Student: The target is dephospho-CoA kinase from Pseudomonadota, which catalyses the last step of coenzyme A synthesis. The site spans several of its helices and neighbouring loops.

Target sequence: MFTVGLTGGIGSGKSTVADCFTALGVPVIDTDVIARELTAPARGTPPDARPAGGLGAAPGGAALNAIRATFGEAVMQADGTLDRAALRRRIFADHAARHQLEAILHPRIRQVVGQTLATLTAPYALIVIPLLVQRQDHPQGAGRGCKADKSATTTHRPEGERLAAYPLRVETSGYQDVLNRVLVVDCPEEAQIARVMARNGLTHAEIKAILAAQAGRAERLAVADDIIVNTASLEALRAEVAALHQRYLALAAAPSP

Starting minibinder, 63 residues: SDDEIARIRERMLALTRLFERLIDRQFDRMARTGDPDDEDDNEFLDYLYDAFWFHKGEWDRRQ

Predicted starting complex, target first:
Amino acid sequence: MFTVGLTGGIGSGKSTVADCFTALGVPVIDTDVIARELTAPARGTPPDARPAGGLGAAPGGAALNAIRATFGEAVMQADGTLDRAALRRRIFADHAARHQLEAILHPRIRQVVGQTLATLTAPYALIVIPLLVQRQDHPQGAGRGCKADKSATTTHRPEGERLAAYPLRVETSGYQDVLNRVLVVDCPEEAQIARVMARNGLTHAEIKAILAAQAGRAERLAVADDIIVNTASLEALRAEVAALHQRYLALAAAPSP
Amino acid sequence: SDDEIARIRERMLALTRLFERLIDRQFDRMARTGDPDDEDDNEFLDYLYDAFWFHKGEWDRRQ
Repeated sequence: MFTVGLTGGIGSGKSTVADCFTALGVPVIDTDVIARELTAPARGTPPDARPAGGLGAAPGGAALNAIRATFGEAVMQADGTLDRAALRRRIFADHAARHQLEAILHPRIRQVVGQTLATLTAPYALIVIPLLVQRQDHPQGAGRGCKADKSATTTHRPEGERLAAYPLRVETSGYQDVLNRVLVVDCPEEAQIARVMARNGLTHAEIKAILAAQAGRAERLAVADDIIVNTASLEALRAEVAALHQRYLALAAAPSP
Repeated sequence: SDDEIARIRERMLALTRLFERLIDRQFDRMARTGDPDDEDDNEFLDYLYDAFWFHKGEWDRRQ
């Protein structure tokens, strides 16, 4: 199955782009939806039931049991469901706890993606991965991943052609081996701020704090195979998606590399 | 510099306050509807985690 990873920064319009591909008949696999379904109770999904929310999604229960075993009853509600707010507080306060949760979820998310892809008959599929391209979030990753540090310290960085301020890392969930192409949604920072303020009620300062941590445009361009610049015009966006769609159909039909 | 350290601290504080507001919204949503989740808020929590720990890493390097 030919696969295209879709990513972009906060307020870039990833969901709008994904909707444009859906309108052309492209199956869309949303990794955030899978993560939520994996942590849902097993009660509504018996062992022989079809996955809720899409083809190939694994039922909940196993991930929830692993979370309970790792974090204890403090992250569980009295009825056996996940206390999501308690879990969010736990991992926000403790980066090691976040890594433990990711170690539970990411392999299971990748398994569900693979199972879903195996059920599809379409020429290609879109996989939405919001944080596929990000700056390294040390200290844990940096202290153990000496390749990134050696590249930053031992690489030839004399020219402005190398624009990254920090080692850039493709998302740690291992999607590089699954993806044939990476599509990045980019837009002007002013448009990102305006969208997030209007839609979500964040303050300008809060948005700037998030944007300051995200990979810059040059860093995203370095890892993208394709870029859509999301301006205010939906008509222009649809035309860009239609052109990419034809390219992806051709790439999916090409003989094995 | 002292200005860079102050800026990093302000960003971490802003993101902490945002986190608490999103959690409060989750509790309010649960009380009204029985469903604590909102796809937009969940997406922002991912960006928020990465942003906070990026700035925390910058803070730690300057200590």

Tutor: Every structure and binding effect here is computed, not measured. Each candidate changes binder residues in the baseline, the best design so far.

Student: Phenylalanine 19, in the binder's first helix, rests against target Arg88, Arg89 and Phe92. Would changing it to methionine hurt binding?

Tutor: Yes, it's predicted to hurt. Methionine keeps only target Phe92, suggesting that a broad ring is needed to cover the arginines too.

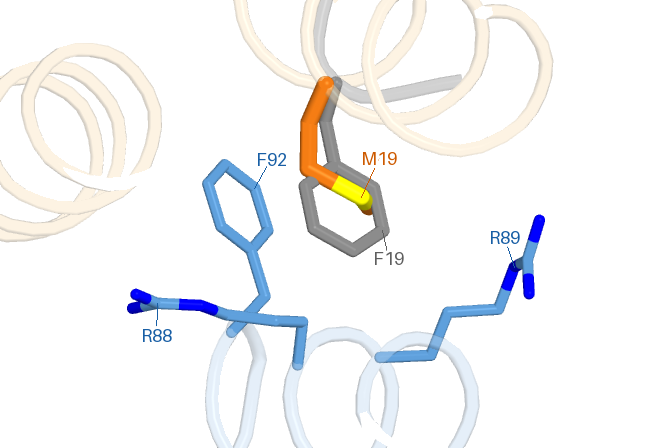
Phenylalanine 19 (gray) to methionine (orange) is shown with target Arg88, Arg89 and Phe92 (blue). These views use one predicted model apiece and draw its polar contacts as dashes; the text goes by what most predictions agree on, which may be fewer bonds.

Student: Take alanine 14 to histidine, glutamate 20 to threonine, alanine 51 to tyrosine and phenylalanine 54 to aspartate. The originals respectively graze target Glu206, pair with Arg89, touch Ile210, and meet Arg135 and Ala213. Weaker or stronger?

Tutor: Far weaker, by prediction. The binder cannot be placed reliably, so no contacts explain the loss.

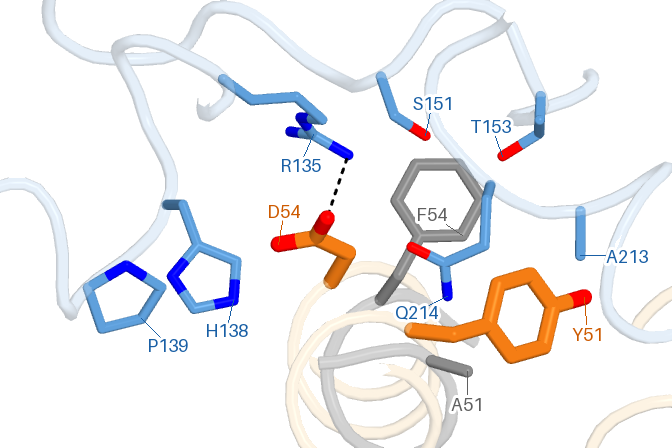
Phenylalanine 54 to aspartate and alanine 51 to tyrosine appear with target Arg135 and Ala213.

Student: Does alanine 51 to tryptophan, where the second helix touches target Ile210, undermine the baseline?

Tutor: Yes, severely in the model. Tryptophan meets target Ala213 and Gln214 instead, and the binder shifts, probably because the ring lacks room.

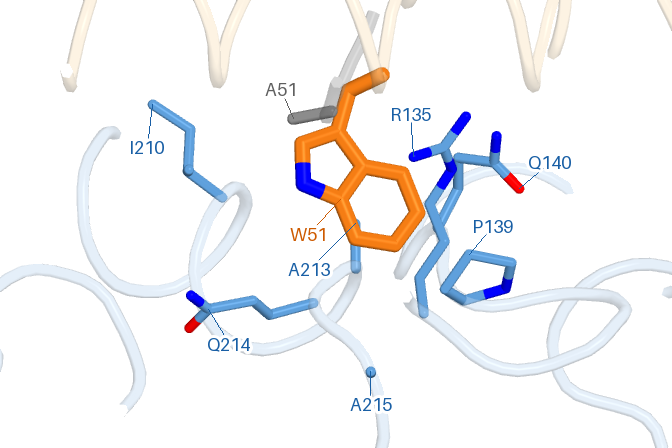
Alanine 51 to tryptophan appears with target Ile210, Ala213 and Gln214.

Student: Would phenylalanine 54 to leucine, a turn along and against target Arg135 and Ala213, hurt?

Tutor: Yes, it's predicted to hurt badly. Leucine keeps both partners, so the contacts don't explain it; a flat ring may simply fit better.

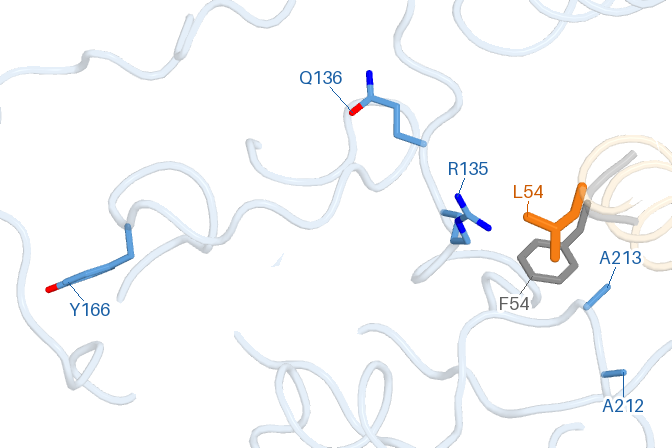
Phenylalanine 54 to leucine appears with target Arg135 and Ala213.

Student: Early in the first helix, arginine 11 touches target Ala209. Weaker or stronger with tyrosine there?

Tutor: Stronger, as modelled, and this becomes the baseline. Tyrosine covers target Ala209 and Ala212, a nonpolar patch that plausibly prefers a ring to a charge.

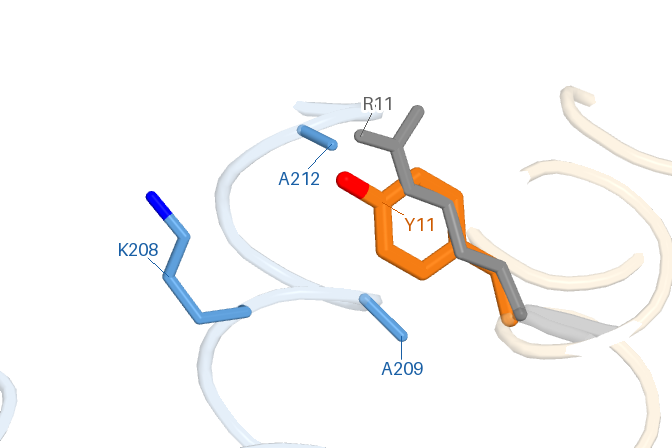
Arginine 11 to tyrosine appears with target Ala209 and Ala212.

Student: Arginine 25 hydrogen-bonds to the backbone of target Asn200. Does changing it to serine undermine the baseline?

Tutor: Yes, predicted binding falls sharply. Serine makes no lasting target contact, presumably being too short to reach.

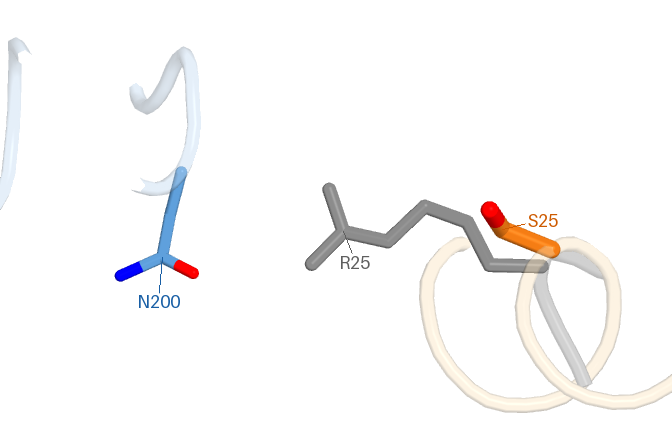
Arginine 25 to serine appears with target Asn200.

Student: Consider alanine 14 to histidine, asparagine 42 to aspartate, phenylalanine 54 to glutamine and arginine 61 to glutamine. The originals contact target Glu206, Arg88, Arg135 with Ala213, and His138, respectively. Would this hurt?

Tutor: Yes, it should hurt greatly. Binder Asp42 gains salt bridges to target Arg36 and Arg88, but His14 moves to target Ala205 and Gln61 only brushes target Pro139. Binder Gln54 keeps its neighbours. The missing ring is a suspect, though no change is isolated.

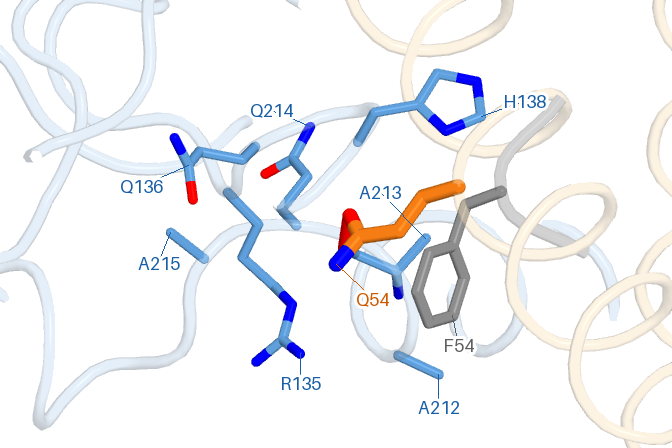
Phenylalanine 54 to glutamine appears with target Arg135 and Ala213.

Student: Weaker or stronger: lysine 56 to glycine, where the second helix just grazes target Gln140?

Tutor: Neither, in the prediction, so the baseline stays. Glycine has no stable partner, and the lysine probably contributes little.

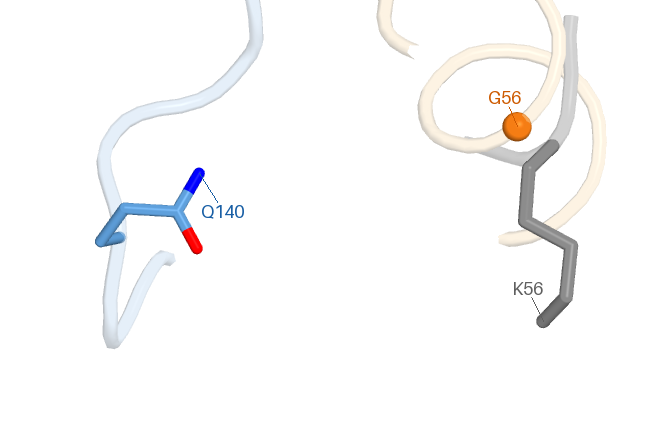
Lysine 56 to glycine appears with target Gln140.

Student: Does phenylalanine 54 to tyrosine undermine the fit against target Arg135 and Ala213?

Tutor: Yes, predicted binding weakens. The ring keeps target Ala213 but trades Arg135 for His138, perhaps moving to accommodate its hydroxyl.

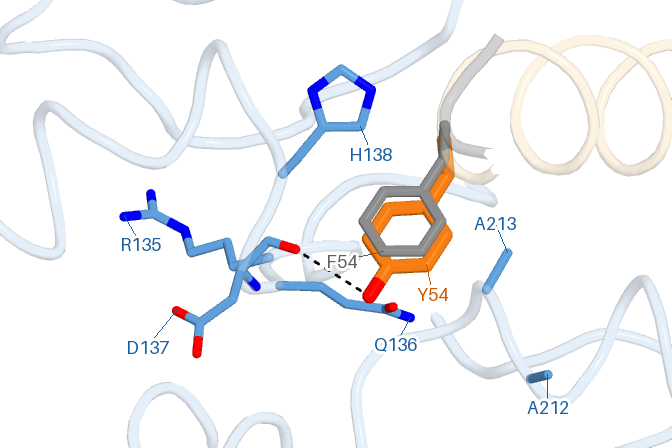
Phenylalanine 54 to tyrosine appears with target Arg135, His138 and Ala213.

Student: Late in the first helix, phenylalanine 27 lies against target Ala85 and Arg89. Would changing it to glutamate hurt?

Tutor: No, it should help, actually, and it carries forward. Glutamate still touches target Ala85 and forms a salt bridge with Arg89, so complementary charge likely serves better here than a ring.

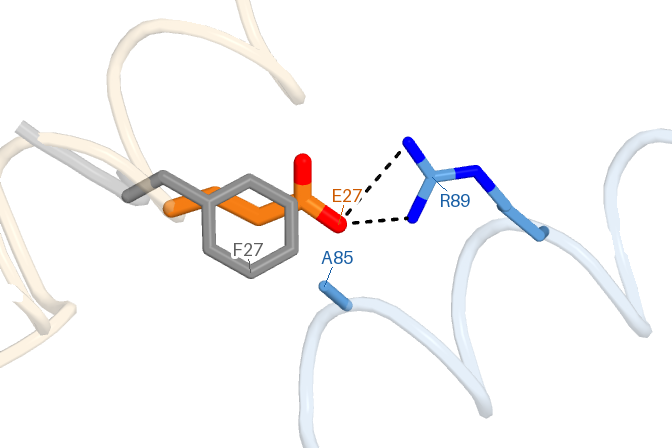
Phenylalanine 27 to glutamate appears with target Ala85 and Arg89.

Student: Weaker or stronger: leucine 15 to phenylalanine, where the first helix meets target Ala209 and Ile210?

Tutor: Weaker, as computed. The ring adds target Glu206, but binder Leu18 and Arg21 lose their contacts with that glutamate, including a salt bridge. The extra bulk may displace them.

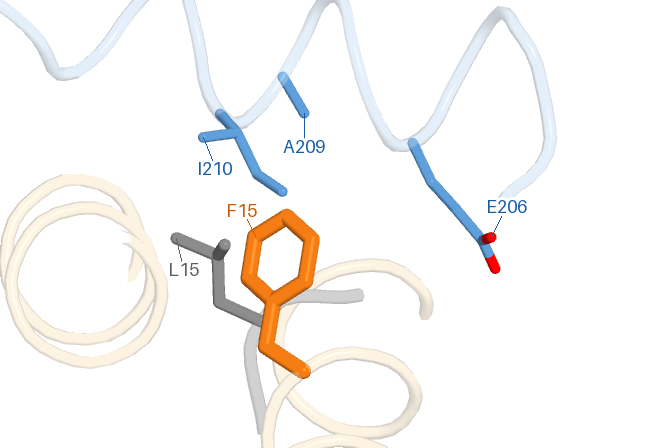
Leucine 15 to phenylalanine appears with target Glu206, Ala209 and Ile210.

Student: In the second helix, take glutamate 39 to proline, aspartate 46 to asparagine, leucine 48 to valine and tyrosine 49 to isoleucine. The glutamate has no steady partner, the aspartate sits near target Asp32, the leucine touches Phe92, and the tyrosine meets Ile91, Phe92 and Arg98. Does this undermine the baseline?

Tutor: No, it's predicted to build on it, and all four are kept. Proline stays out of contact, asparagine skims target Asp32 and Leu131, valine brushes Phe92 and Ile210, and isoleucine rests on Arg88 and Ile91. Relieving repulsion between the aspartates may help, but the credit belongs to the set.

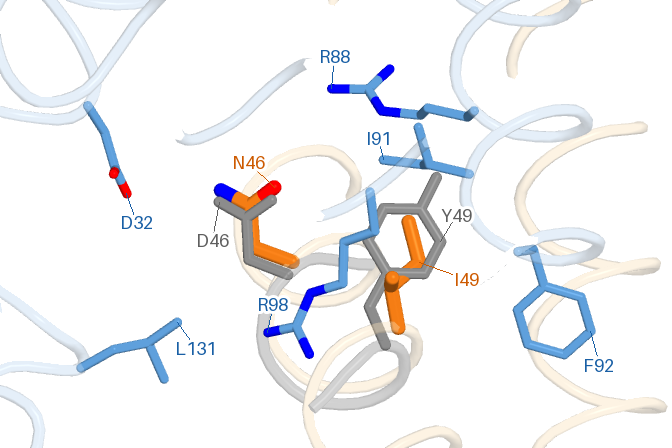
Tyrosine 49 to isoleucine and aspartate 46 to asparagine appear with target Asp32, Arg88 and Ile91.

Student: Would alanine 51 to isoleucine, against target Ile210, hurt?

Tutor: Yes, it's expected to. Isoleucine keeps target Ile210 and adds Ala213, but binder Tyr47 loses its hydrogen bond to target Lys14. The spot again seems cramped.

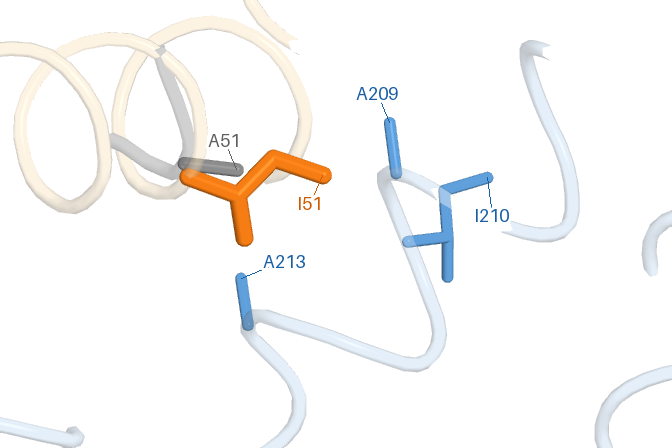
Alanine 51 to isoleucine appears with target Ile210 and Ala213.

Student: Binder Phe54 now touches target Arg135, Tyr166 and Ala213. Weaker or stronger on this baseline: phenylalanine 54 to tyrosine?

Tutor: Neither, as modelled, so phenylalanine stays. Tyrosine keeps target Ala213 and this time holds Arg135, adding a hydrogen bond to it. Tolerance for the hydroxyl apparently depends on the surrounding design.

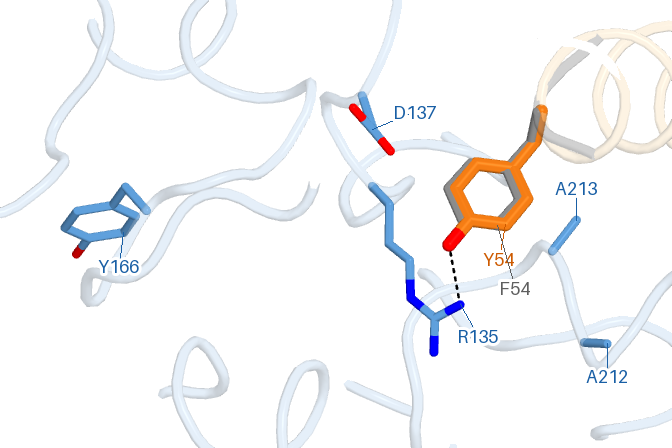
Phenylalanine 54 to tyrosine appears with target Arg135, Tyr166 and Ala213.

Student: Take leucine 18 to phenylalanine, glutamate 43 to aspartate, asparagine 46 to serine and glutamate 58 to arginine. In order, the originals touch target Leu202 and Glu206, pair with Lys14, skim Asp32 and Leu131, and hydrogen-bond to Tyr166 near Asp137. Does this undermine the baseline?

Tutor: Yes, in the prediction. Phenylalanine adds target Ile210, while serine and arginine only graze Leu131 and Tyr166, respectively. The shorter aspartate loses the salt bridge to target Lys14 and sits near negative Asp32, one possible cause among several.

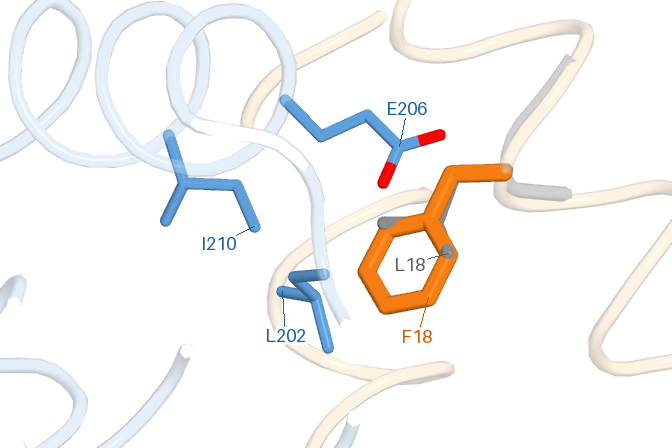
Leucine 18 to phenylalanine appears with target Leu202, Glu206 and Ile210.

Student: Consider tyrosine 11 to phenylalanine, leucine 18 to histidine, aspartate 50 to serine and alanine 51 to leucine. On the target, the tyrosine covers Ala209 and Ala212, the leucine meets Leu202 and Glu206, the aspartate bridges Arg98 and Arg169, and the alanine touches Ile210. Would this hurt?

Tutor: Yes, the predicted loss is large. Phenylalanine keeps only target Ala212, histidine trades Glu206 for Ile210, serine hydrogen-bonds to Arg98 and Gln134, and leucine moves to Ala213 and Gln214. Lost salt bridges and crowding could both contribute.

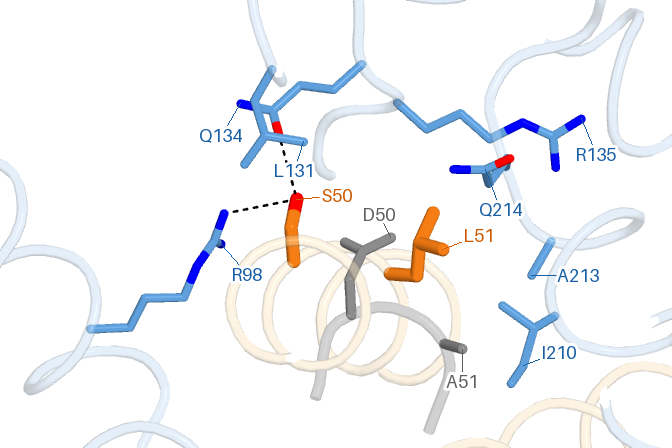
Aspartate 50 to serine and alanine 51 to leucine appear with target Arg98, Gln134 and Ile210.

Student: Weaker or stronger: phenylalanine 19 to valine, against target Arg88, Arg89 and Phe92?

Tutor: Weaker, by prediction. Like methionine, valine retains only target Phe92, so being nonpolar seems insufficient here.

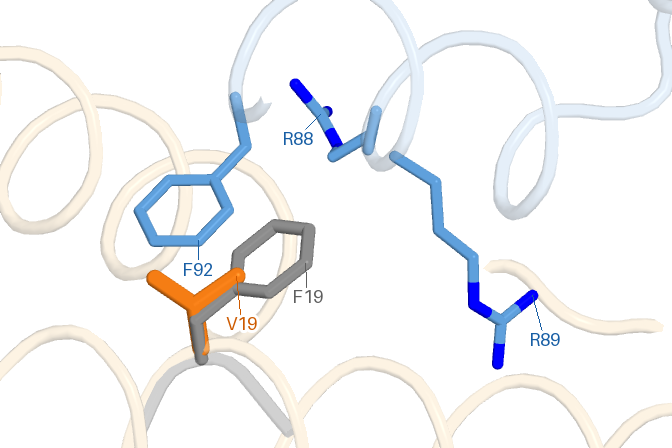
Phenylalanine 19 to valine appears with target Arg88, Arg89 and Phe92.

Student: Which design comes out best?

Tutor: The binder carrying Tyr11, Glu27, Pro39, Asn46, Val48 and Ile49. It is predicted to bind far better than the start, with a confidently modelled interface.

Its sequence: SDDEIARIREYMLALTRLFERLIDRQEDRMARTGDPDDPDDNEFLNYVIDAFWFHKGEWDRRQ

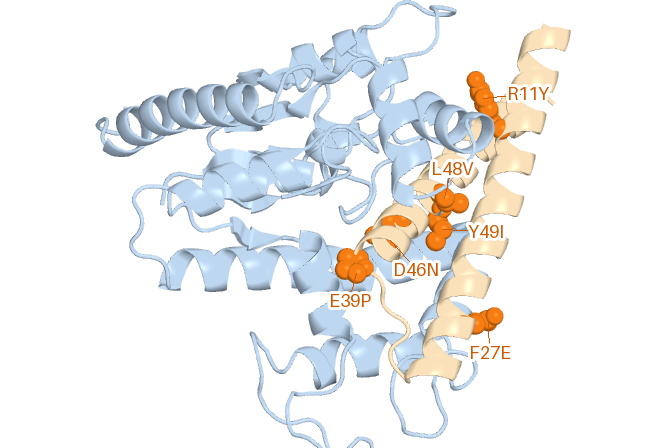
The final complex shows the target in pale blue and the binder in pale orange, with changed side chains as orange spheres.

Student: What does this target want from a binder?

Tutor: The predictions favor aromatic rings at three binder positions: Tyr11 over target Ala209 and Ala212, Phe19 against target Arg88, Arg89 and Phe92, and Phe54 against target Arg135 and Ala213. They also favor Glu27 opposite target Arg89, and long Arg25 over serine, although its bond to target Asn200 is absent from the final model.

Grouped changes suggest, less firmly, keeping binder Glu43 and Asp50 paired with the target's positive residues, and position 46 neutral beside target Asp32. The predictions argue against enlarging binder Ala51 or Leu15, and against removing the rings at 19 and 54.